# Reading a nanobody interface with a DUF192 protein, substitution by substitution

The target is a DUF192 domain-containing protein from Leeuwenhoekiella, possibly just one domain of it: MLKKAFLLLTLVLSLISCKNKEAEPNEISQEEITFTQDGKLQIIKENQEKVFLNIEVAETEYETETGLMYRESMAQNRAMLFIFDDERPHNFYMKNTYIPLDLFFITKDKTIATIIENAKPMDETSLPSKVPVMYVLETNAGIAELWDIKEGDKVDWKLMR

The starting binder is a 126-residue nanobody: QVQLQESGGGLVQAGGSLRLSCAASGGNLDFYAMAWFRQAPGKAREFAAGIDDFDDETDYEDSVKGRFTISRDNAKNTMYLQMNSLKPEDTAVYYCAAPGPGYVGFKPPPEKFAYWGKGTQVTVSS

Folding the sequences together gives this model.
Amino acid sequence: MLKKAFLLLTLVLSLISCKNKEAEPNEISQEEITFTQDGKLQIIKENQEKVFLNIEVAETEYETETGLMYRESMAQNRAMLFIFDDERPHNFYMKNTYIPLDLFFITKDKTIATIIENAKPMDETSLPSKVPVMYVLETNAGIAELWDIKEGDKVDWKLMR
Amino acid sequence: QVQLQESGGGLVQAGGSLRLSCAASGGNLDFYAMAWFRQAPGKAREFAAGIDDFDDETDYEDSVKGRFTISRDNAKNTMYLQMNSLKPEDTAVYYCAAPGPGYVGFKPPPEKFAYWGKGTQVTVSS
Repeated sequence: MLKKAFLLLTLVLSLISCKNKEAEPNEISQEEITFTQDGKLQIIKENQEKVFLNIEVAETEYETETGLMYRESMAQNRAMLFIFDDERPHNFYMKNTYIPLDLFFITKDKTIATIIENAKPMDETSLPSKVPVMYVLETNAGIAELWDIKEGDKVDWKLMR
Repeated sequence: QVQLQESGGGLVQAGGSLRLSCAASGGNLDFYAMAWFRQAPGKAREFAAGIDDFDDETDYEDSVKGRFTISRDNAKNTMYLQMNSLKPEDTAVYYCAAPGPGYVGFKPPPEKFAYWGKGTQVTVSS
């Protein structure tokens, strides 16, 4: 009796776990509803083509440490811009980050210096800027490839409200 | 999911004016560059006017410059096309459109636009 009850409990927990993952489609809709736009950003390519993104800004220590952690999704035309106080080397990671990301490390003069494509969710391996930078832009993975964004491209933004 | 709905089309005499509206739902127009396209009978759908989402910069097809004005009201989540000094060659179905996420500019070819309205007919009589 005890052995049969234990097997049934284990099987039920397995099924419940699978069902819970499938039942989270509403989180994408709620993330879109709660989006707070802090500004607009454009990437200006060498050929003068522009890529437009709507941004949230991380500036405080708490905001920069949290970033896009715990977010289940982000619309493809959205991004997070990290603004630091000084130009120095930065190391990012994908701890507690579910969204696959491209990272753009940006110098004080608003030039893209380092691009890390397809950063893997939940991977705590260091993602270094390799040079001093003052800004970091995080987009959905694939944006750099889709628009052929390269090191040396310029970035500009305006903050709203 | 952004949905777009045009209105304001109709029959007008040459030299007249119309104002087209494009109401958006399921998304915020402030996040999108927007455009108007038109399709005359027997012709391909063509860019007419565009407005970007960075500084509301506008661009126009040469044949409508100085006569058409694109604008938007983000509080109403609505884009407009003011059409003045209308000519018979302006007769077309007019579509409002937005490109997909991560789009560059507001003049991409029609296949790069992800969101389209159903269109509104504008007919300019002689």

The site of interest lies mostly on the target's strands, taking in K40 to Q42, E49 to F52, N54 and D156 to K158, along with helix residue W147 and loop residue N77. It mixes charged and aromatic side chains. Residues are numbered sequentially along each chain, not by an antibody scheme.

Nothing here was measured: every structure is a model, and every effect on binding is a computational judgment of the modelled interface. Each step was made on the parent, meaning the best design up to that point, and compared with it.

## Step 1: F54Q + D55Y + G102H + V104Q

These four substitutions, two in CDR2 and two in CDR3, were predicted to be deleterious. Neither the starting nanobody nor the variant could be placed reliably on the target, so there were no contacts to explain the difference. The starting sequence remained the parent.

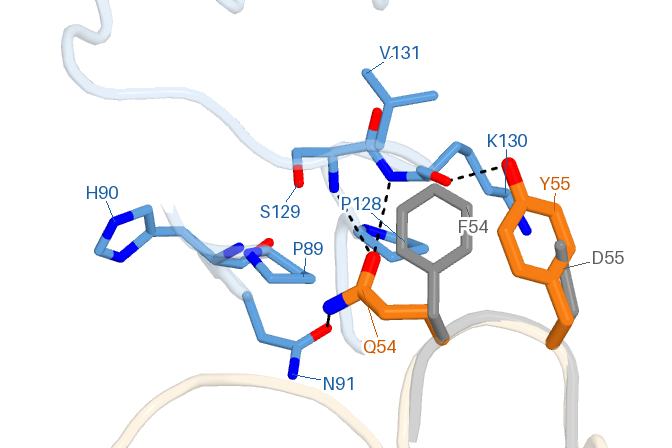
F54Q + D55Y near target P89 to N91 and P128 to V131, with the old binder laid onto the new pose, old side chains in gray, new ones in orange and target residues in blue. These views use one predicted model apiece and draw its polar contacts as dashes; the text follows the consensus of the predictions, so the two can differ.

## Step 2: F31M + G105S

This pair was predicted to boost binding and became the parent. The nanobody now had a well-defined pose. In CDR1, M31 rested against target N54 and made backbone hydrogen bonds to target N54 and N77, while S105 in CDR3 grazed target E49 and K50. M31 had the closer contacts, but the two substitutions were never tested apart.

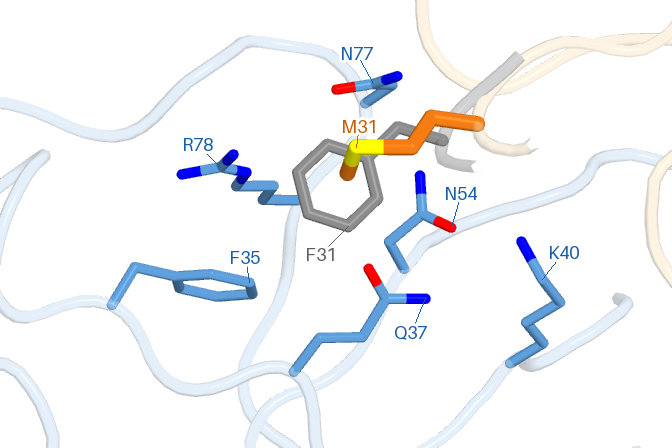
F31M with target Q37, K40, N54 and N77 among the surrounding residues.

## Step 3: M31Y + E57V

The predicted effect was neutral, and the parent stayed. Y31 kept methionine's contacts and added packing against target Q37. Valine at 57 gave up a salt bridge to target K50. Elsewhere, binder D30 gained a salt bridge to target K40, and binder P101 lost its backbone hydrogen bond to target W147. The gains and losses may simply have cancelled.

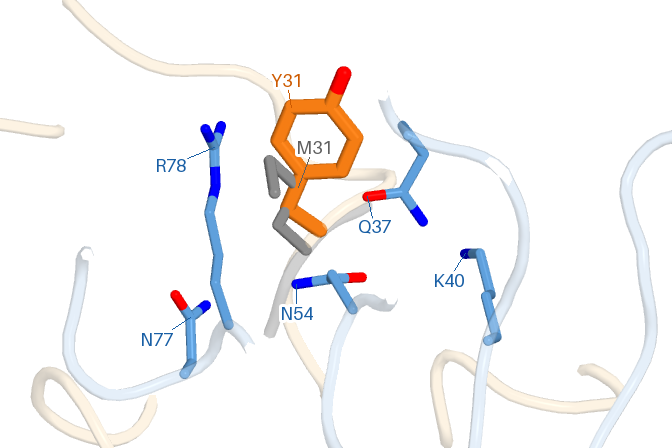
M31Y beside target Q37, N54 and N77.

## Step 4: D53E + P101A + Y103F + V104Y

This set scored about level with the parent and was not kept. E53 retained the backbone hydrogen bond to target K40 and also reached target F52 and N54. A101 still lay against target Q76 but lost the bond to W147.

F103 settled against target F52, which tyrosine had only brushed. Y104 packed against target E49 and W147 and paired its backbone with that of K50. A busier interface did not make a better prediction.

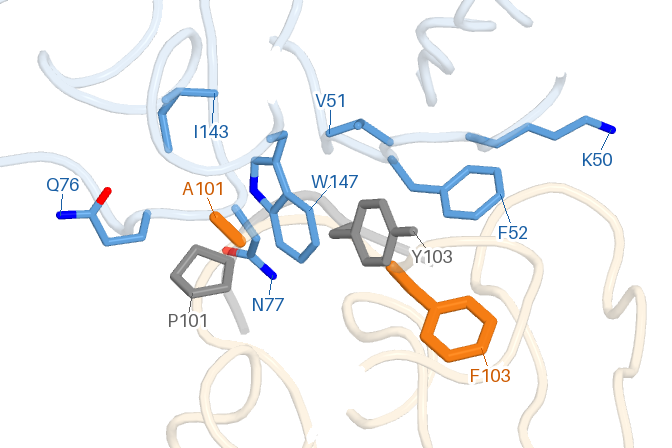
P101A + Y103F near target F52, Q76 and W147.

## Step 5: D30W + G102I

Together these were expected to hurt, and they were dropped. In the parent, D30 had a backbone hydrogen bond to target K40, and G102 paired backbone to backbone with target F52. The variant had no dependable pose. A branched isoleucine could crowd such a close approach of two backbones, although the bulky tryptophan might also have been responsible.

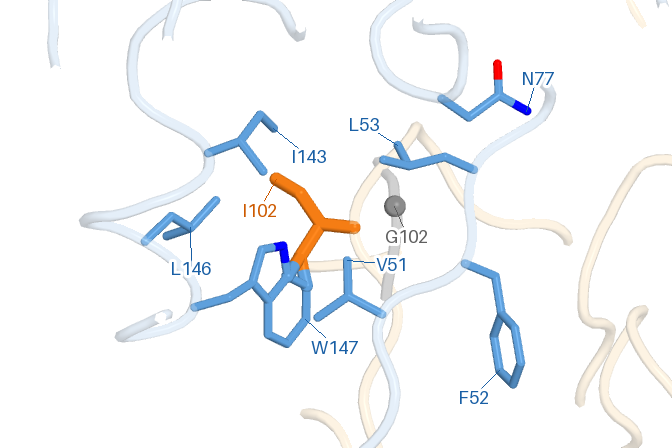
G102I near target V51, F52, L53 and W147.

## Step 6: D52T

This single CDR2 substitution was predicted to diminish binding and was rejected. Binder D52 had packed against target F52, and with threonine the model no longer found a convincing pose. Threonine removes a negative charge and branches next to the backbone, and either change might have disturbed the fit.

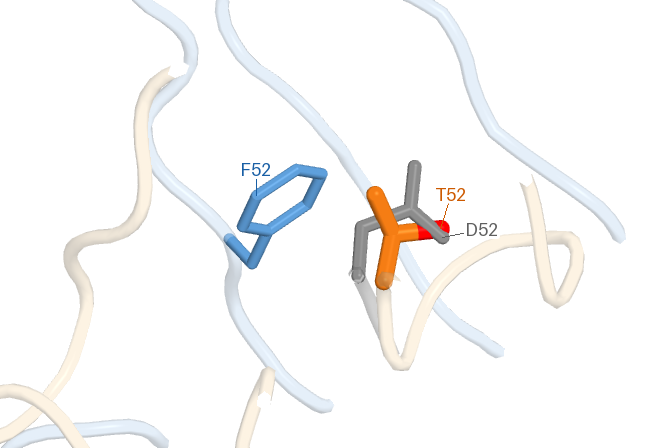
D52T in the binder next to target F52.

## Step 7: Y32A + P99I + Y103L + P108A

The predicted effect was positive, and all four were carried forward. The pose shifted. Y32 had only skimmed target N77, whereas A32 sat against target F52. L103 packed against target E49 and W147, replacing tyrosine's glancing contacts with K50 to F52. Positions 99 and 108 had no lasting target contact before or after.

Binder P101 gained packing against target N77, while D30 lost its backbone bond to target K40 and M31 lost its hold on target N54. Trimming two tyrosines may have let the loops seat differently, but removing two prolines could also have reshaped CDR3.

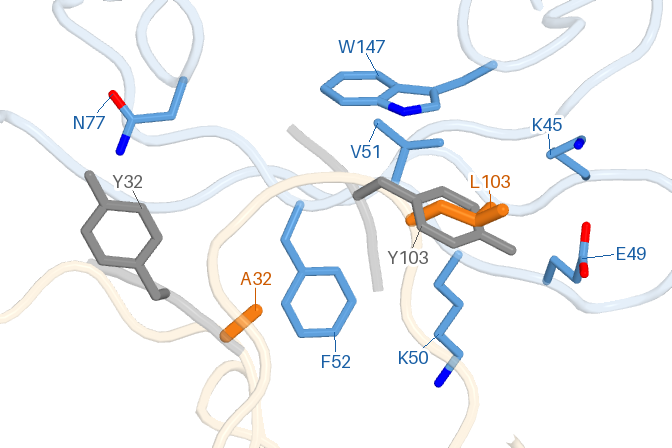
Y103L + Y32A with target E49, F52, N77 and W147.

## Step 8: G102A

Adding one methyl group was predicted to be deleterious, so glycine stayed. The backbone hydrogen bond to target F52 disappeared, the pose moved, and A102 made only faint contact with target K50 to F52 and W147. Glycine probably supplies either the clearance or the backbone angles needed to lie along this strand, which would also fit the isoleucine result in step 5.

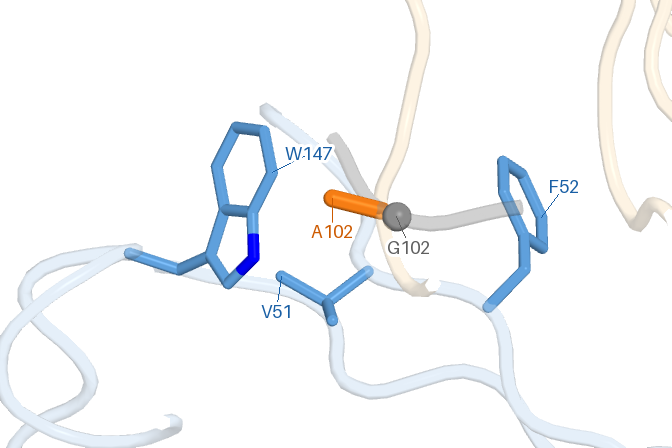
G102A beside target V51, F52 and W147.

## Step 9: N28D + D53I

These were predicted to be neutral and were not adopted. Position 28 made no persistent target contact as either residue. In this parent, D53 formed a salt bridge with target K40, which I53 only just reached. Losing that charge pair at no apparent cost suggested it was dispensable.

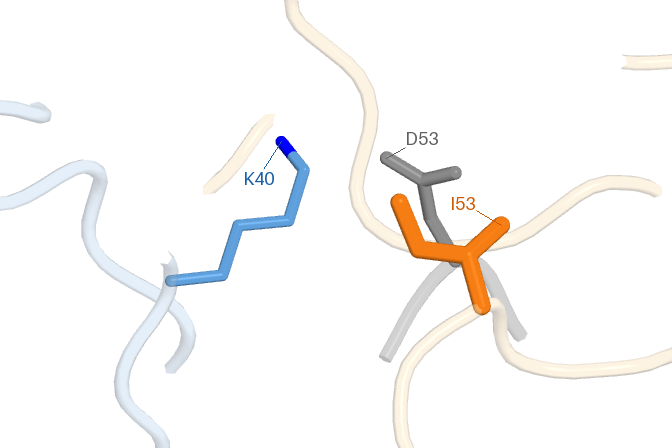
D53I next to target K40.

## Step 10: F54N + G102V

This variant was far inferior by the score and was discarded. Binder F54 had nestled among target K40, L41, Q42, F52, D156, W157 and K158, and a small polar asparagine would be a poor replacement for that ring. Valine also displaced the glycine that paired with target F52. No reliable pose remained, and the two likely causes could not be separated.

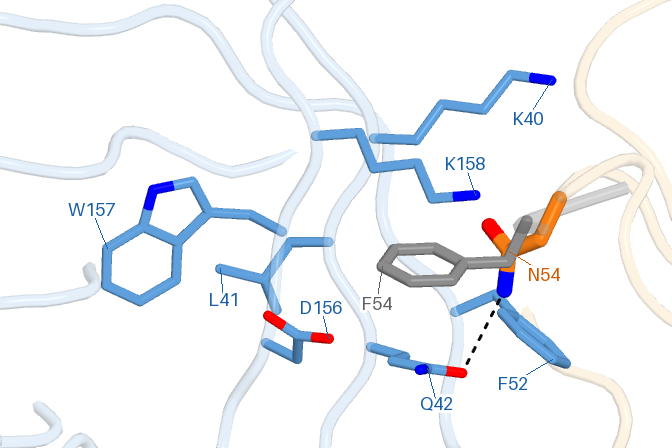
F54N in the binder among target K40 to Q42, F52 and D156 to K158.

## Step 11: G100K

Lysine here was predicted to diminish binding sharply, leaving the parent in place. G100 had no stable contact with the target, yet the variant lost its defined pose. Direct contacts therefore did not explain the result. CDR3 may need glycine's small size or flexibility to position the residues that follow.

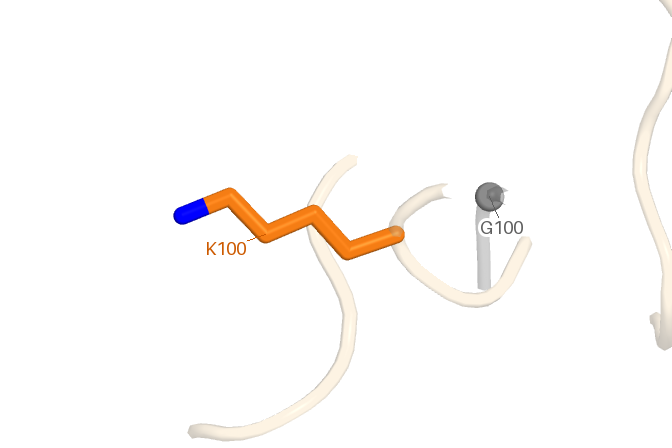
G100K with the variant laid onto the earlier design's pose and no target residue close enough to draw.

## Step 12: D53F

Phenylalanine at 53 was expected to help, and it joined the parent. The salt bridge to target K40 gave way to a backbone hydrogen bond with the same residue. As in step 9, the charge appeared unnecessary. Why phenylalanine did better was less clear, since no steady packing by its ring was seen.

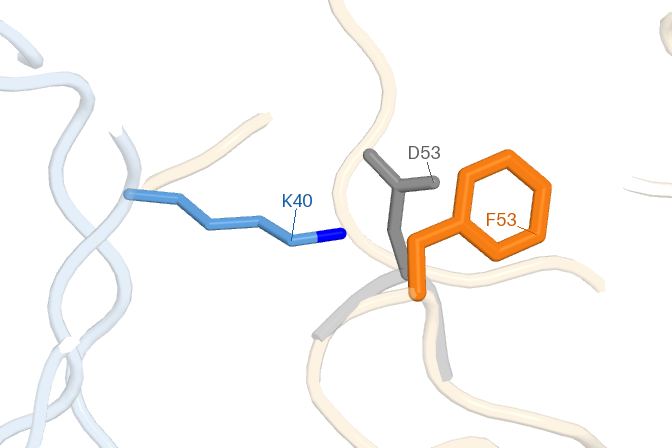
D53F next to target K40.

## Step 13: P109A + F113Y

This CDR3 pair was predicted to be beneficial and was kept. Neither position held a contact with the target in either design. Any benefit was presumably indirect, perhaps through the way the long loop folds against the nanobody.

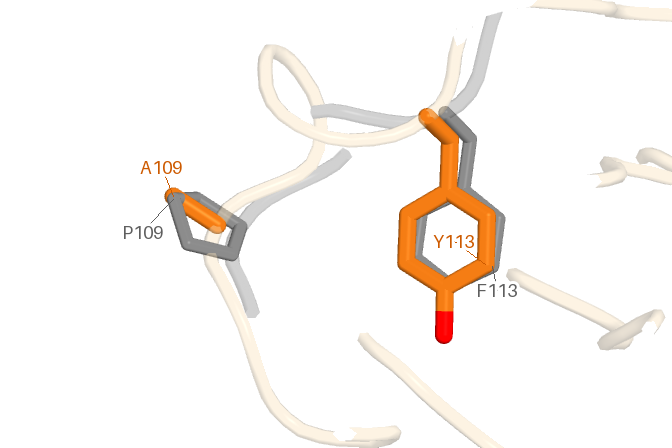
F113Y + P109A, with no target residue close enough to draw.

## Step 14: L29Y + A32Y + D55Y + L103Q

The predicted effect was strongly negative, and the set was abandoned. The pose shifted, and Y29 barely reached target N54, losing leucine's backbone bond to it and its packing against target Q37.

The other three gained interactions. Y32 still met target F52 and added hydrogen bonds to N54 and N77. Y55 packed against target D156 and K158 and bonded to D156, where aspartate had only brushed Q42 and K158. Q103 stayed against target W147 and traded packing on E49 for a hydrogen bond. Three added tyrosines may have pushed the binder out of its better seating, though no one substitution could be blamed.

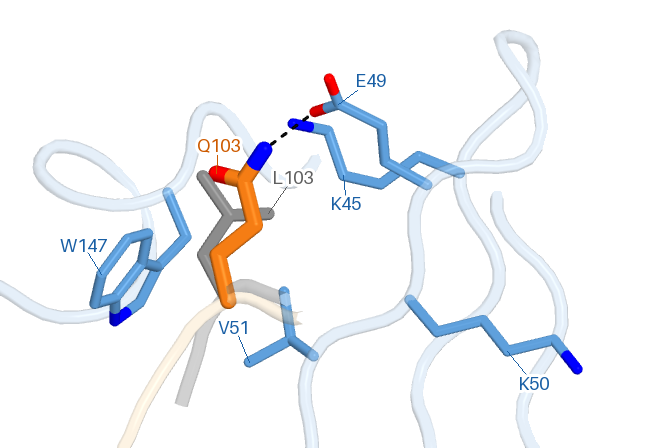
L103Q near target K45, E49 and W147.

## Step 15: E57D + P101L

This pair was superior by the score and was adopted. The shorter D57 preserved the salt bridge to target K50. P101 had packed only against target N77, while L101 spread across F52, N54 and N77, and binder L103 picked up target V51. Broader packing by leucine is a plausible explanation, although neither substitution was tested alone.

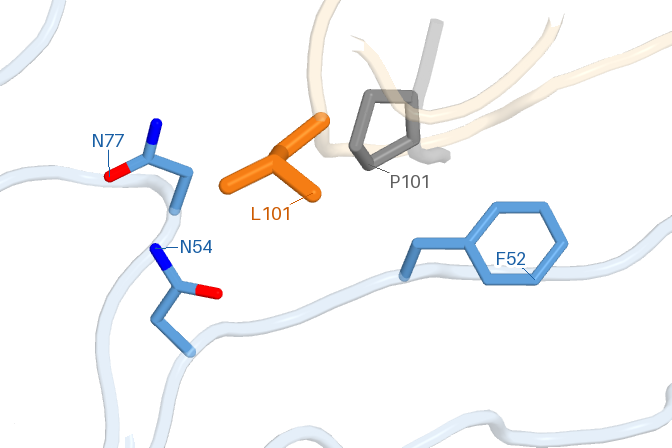
P101L with target F52, N54 and N77.

## What this target wants from a binder

The best design overall came from step 15: QVQLQESGGGLVQAGGSLRLSCAASGGNLDMAAMAWFRQAPGKAREFAAGIDFFDDDTDYEDSVKGRFTISRDNAKNTMYLQMNSLKPEDTAVYYCAAIGLGLVSFKAAPEKYAYWGKGTQVTVSS

It carried F31M + Y32A + D53F + E57D + P99I + P101L + Y103L + G105S + P108A + P109A + F113Y. It had a confidently modelled interface and was predicted to bind far better than the start.

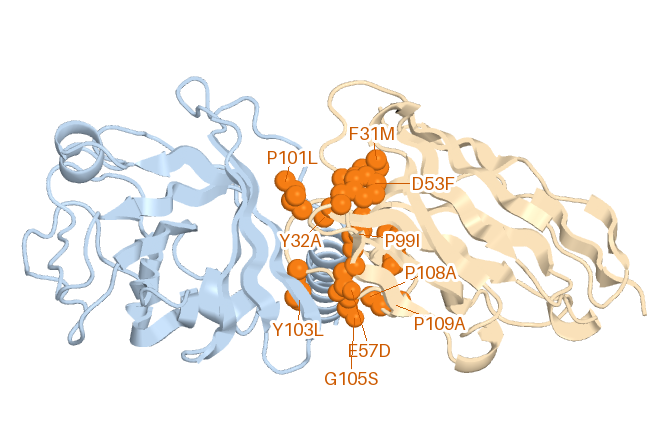
The whole final complex, with the target in pale blue, the binder in pale orange and side chains that differ from the start as orange spheres.

The predictions favor a CDR3 that lies along the target's strand, with binder G102 and V104 pairing their backbones with target F52 and K50, and S105 resting against target E49. Glycine is preferred at 102 and at nearby 100. The best design has leucines at 101 and 103, one covering target F52, N54 and N77 and the other E49, V51 and W147.

Target F52 is the hub, also touched by binder A32, D52, F54 and V104. The models favor keeping a small residue at 32 and the aromatic F54 between target K40 to Q42 and D156 to K158, though neither was tested alone. Phenylalanine is favored over aspartate at 53. Binder D52 and D57 both pair with target K50, with better evidence for keeping the aspartate at 52 than for needing an acid at 57.

The changes to avoid, by these predictions, are a side chain at 102, lysine at 100, threonine at 52 and, less certainly, a small polar residue at 54 or several added tyrosines at once. Extra hydrogen bonds were no guarantee of a better design, and positions away from the target still changed the prediction.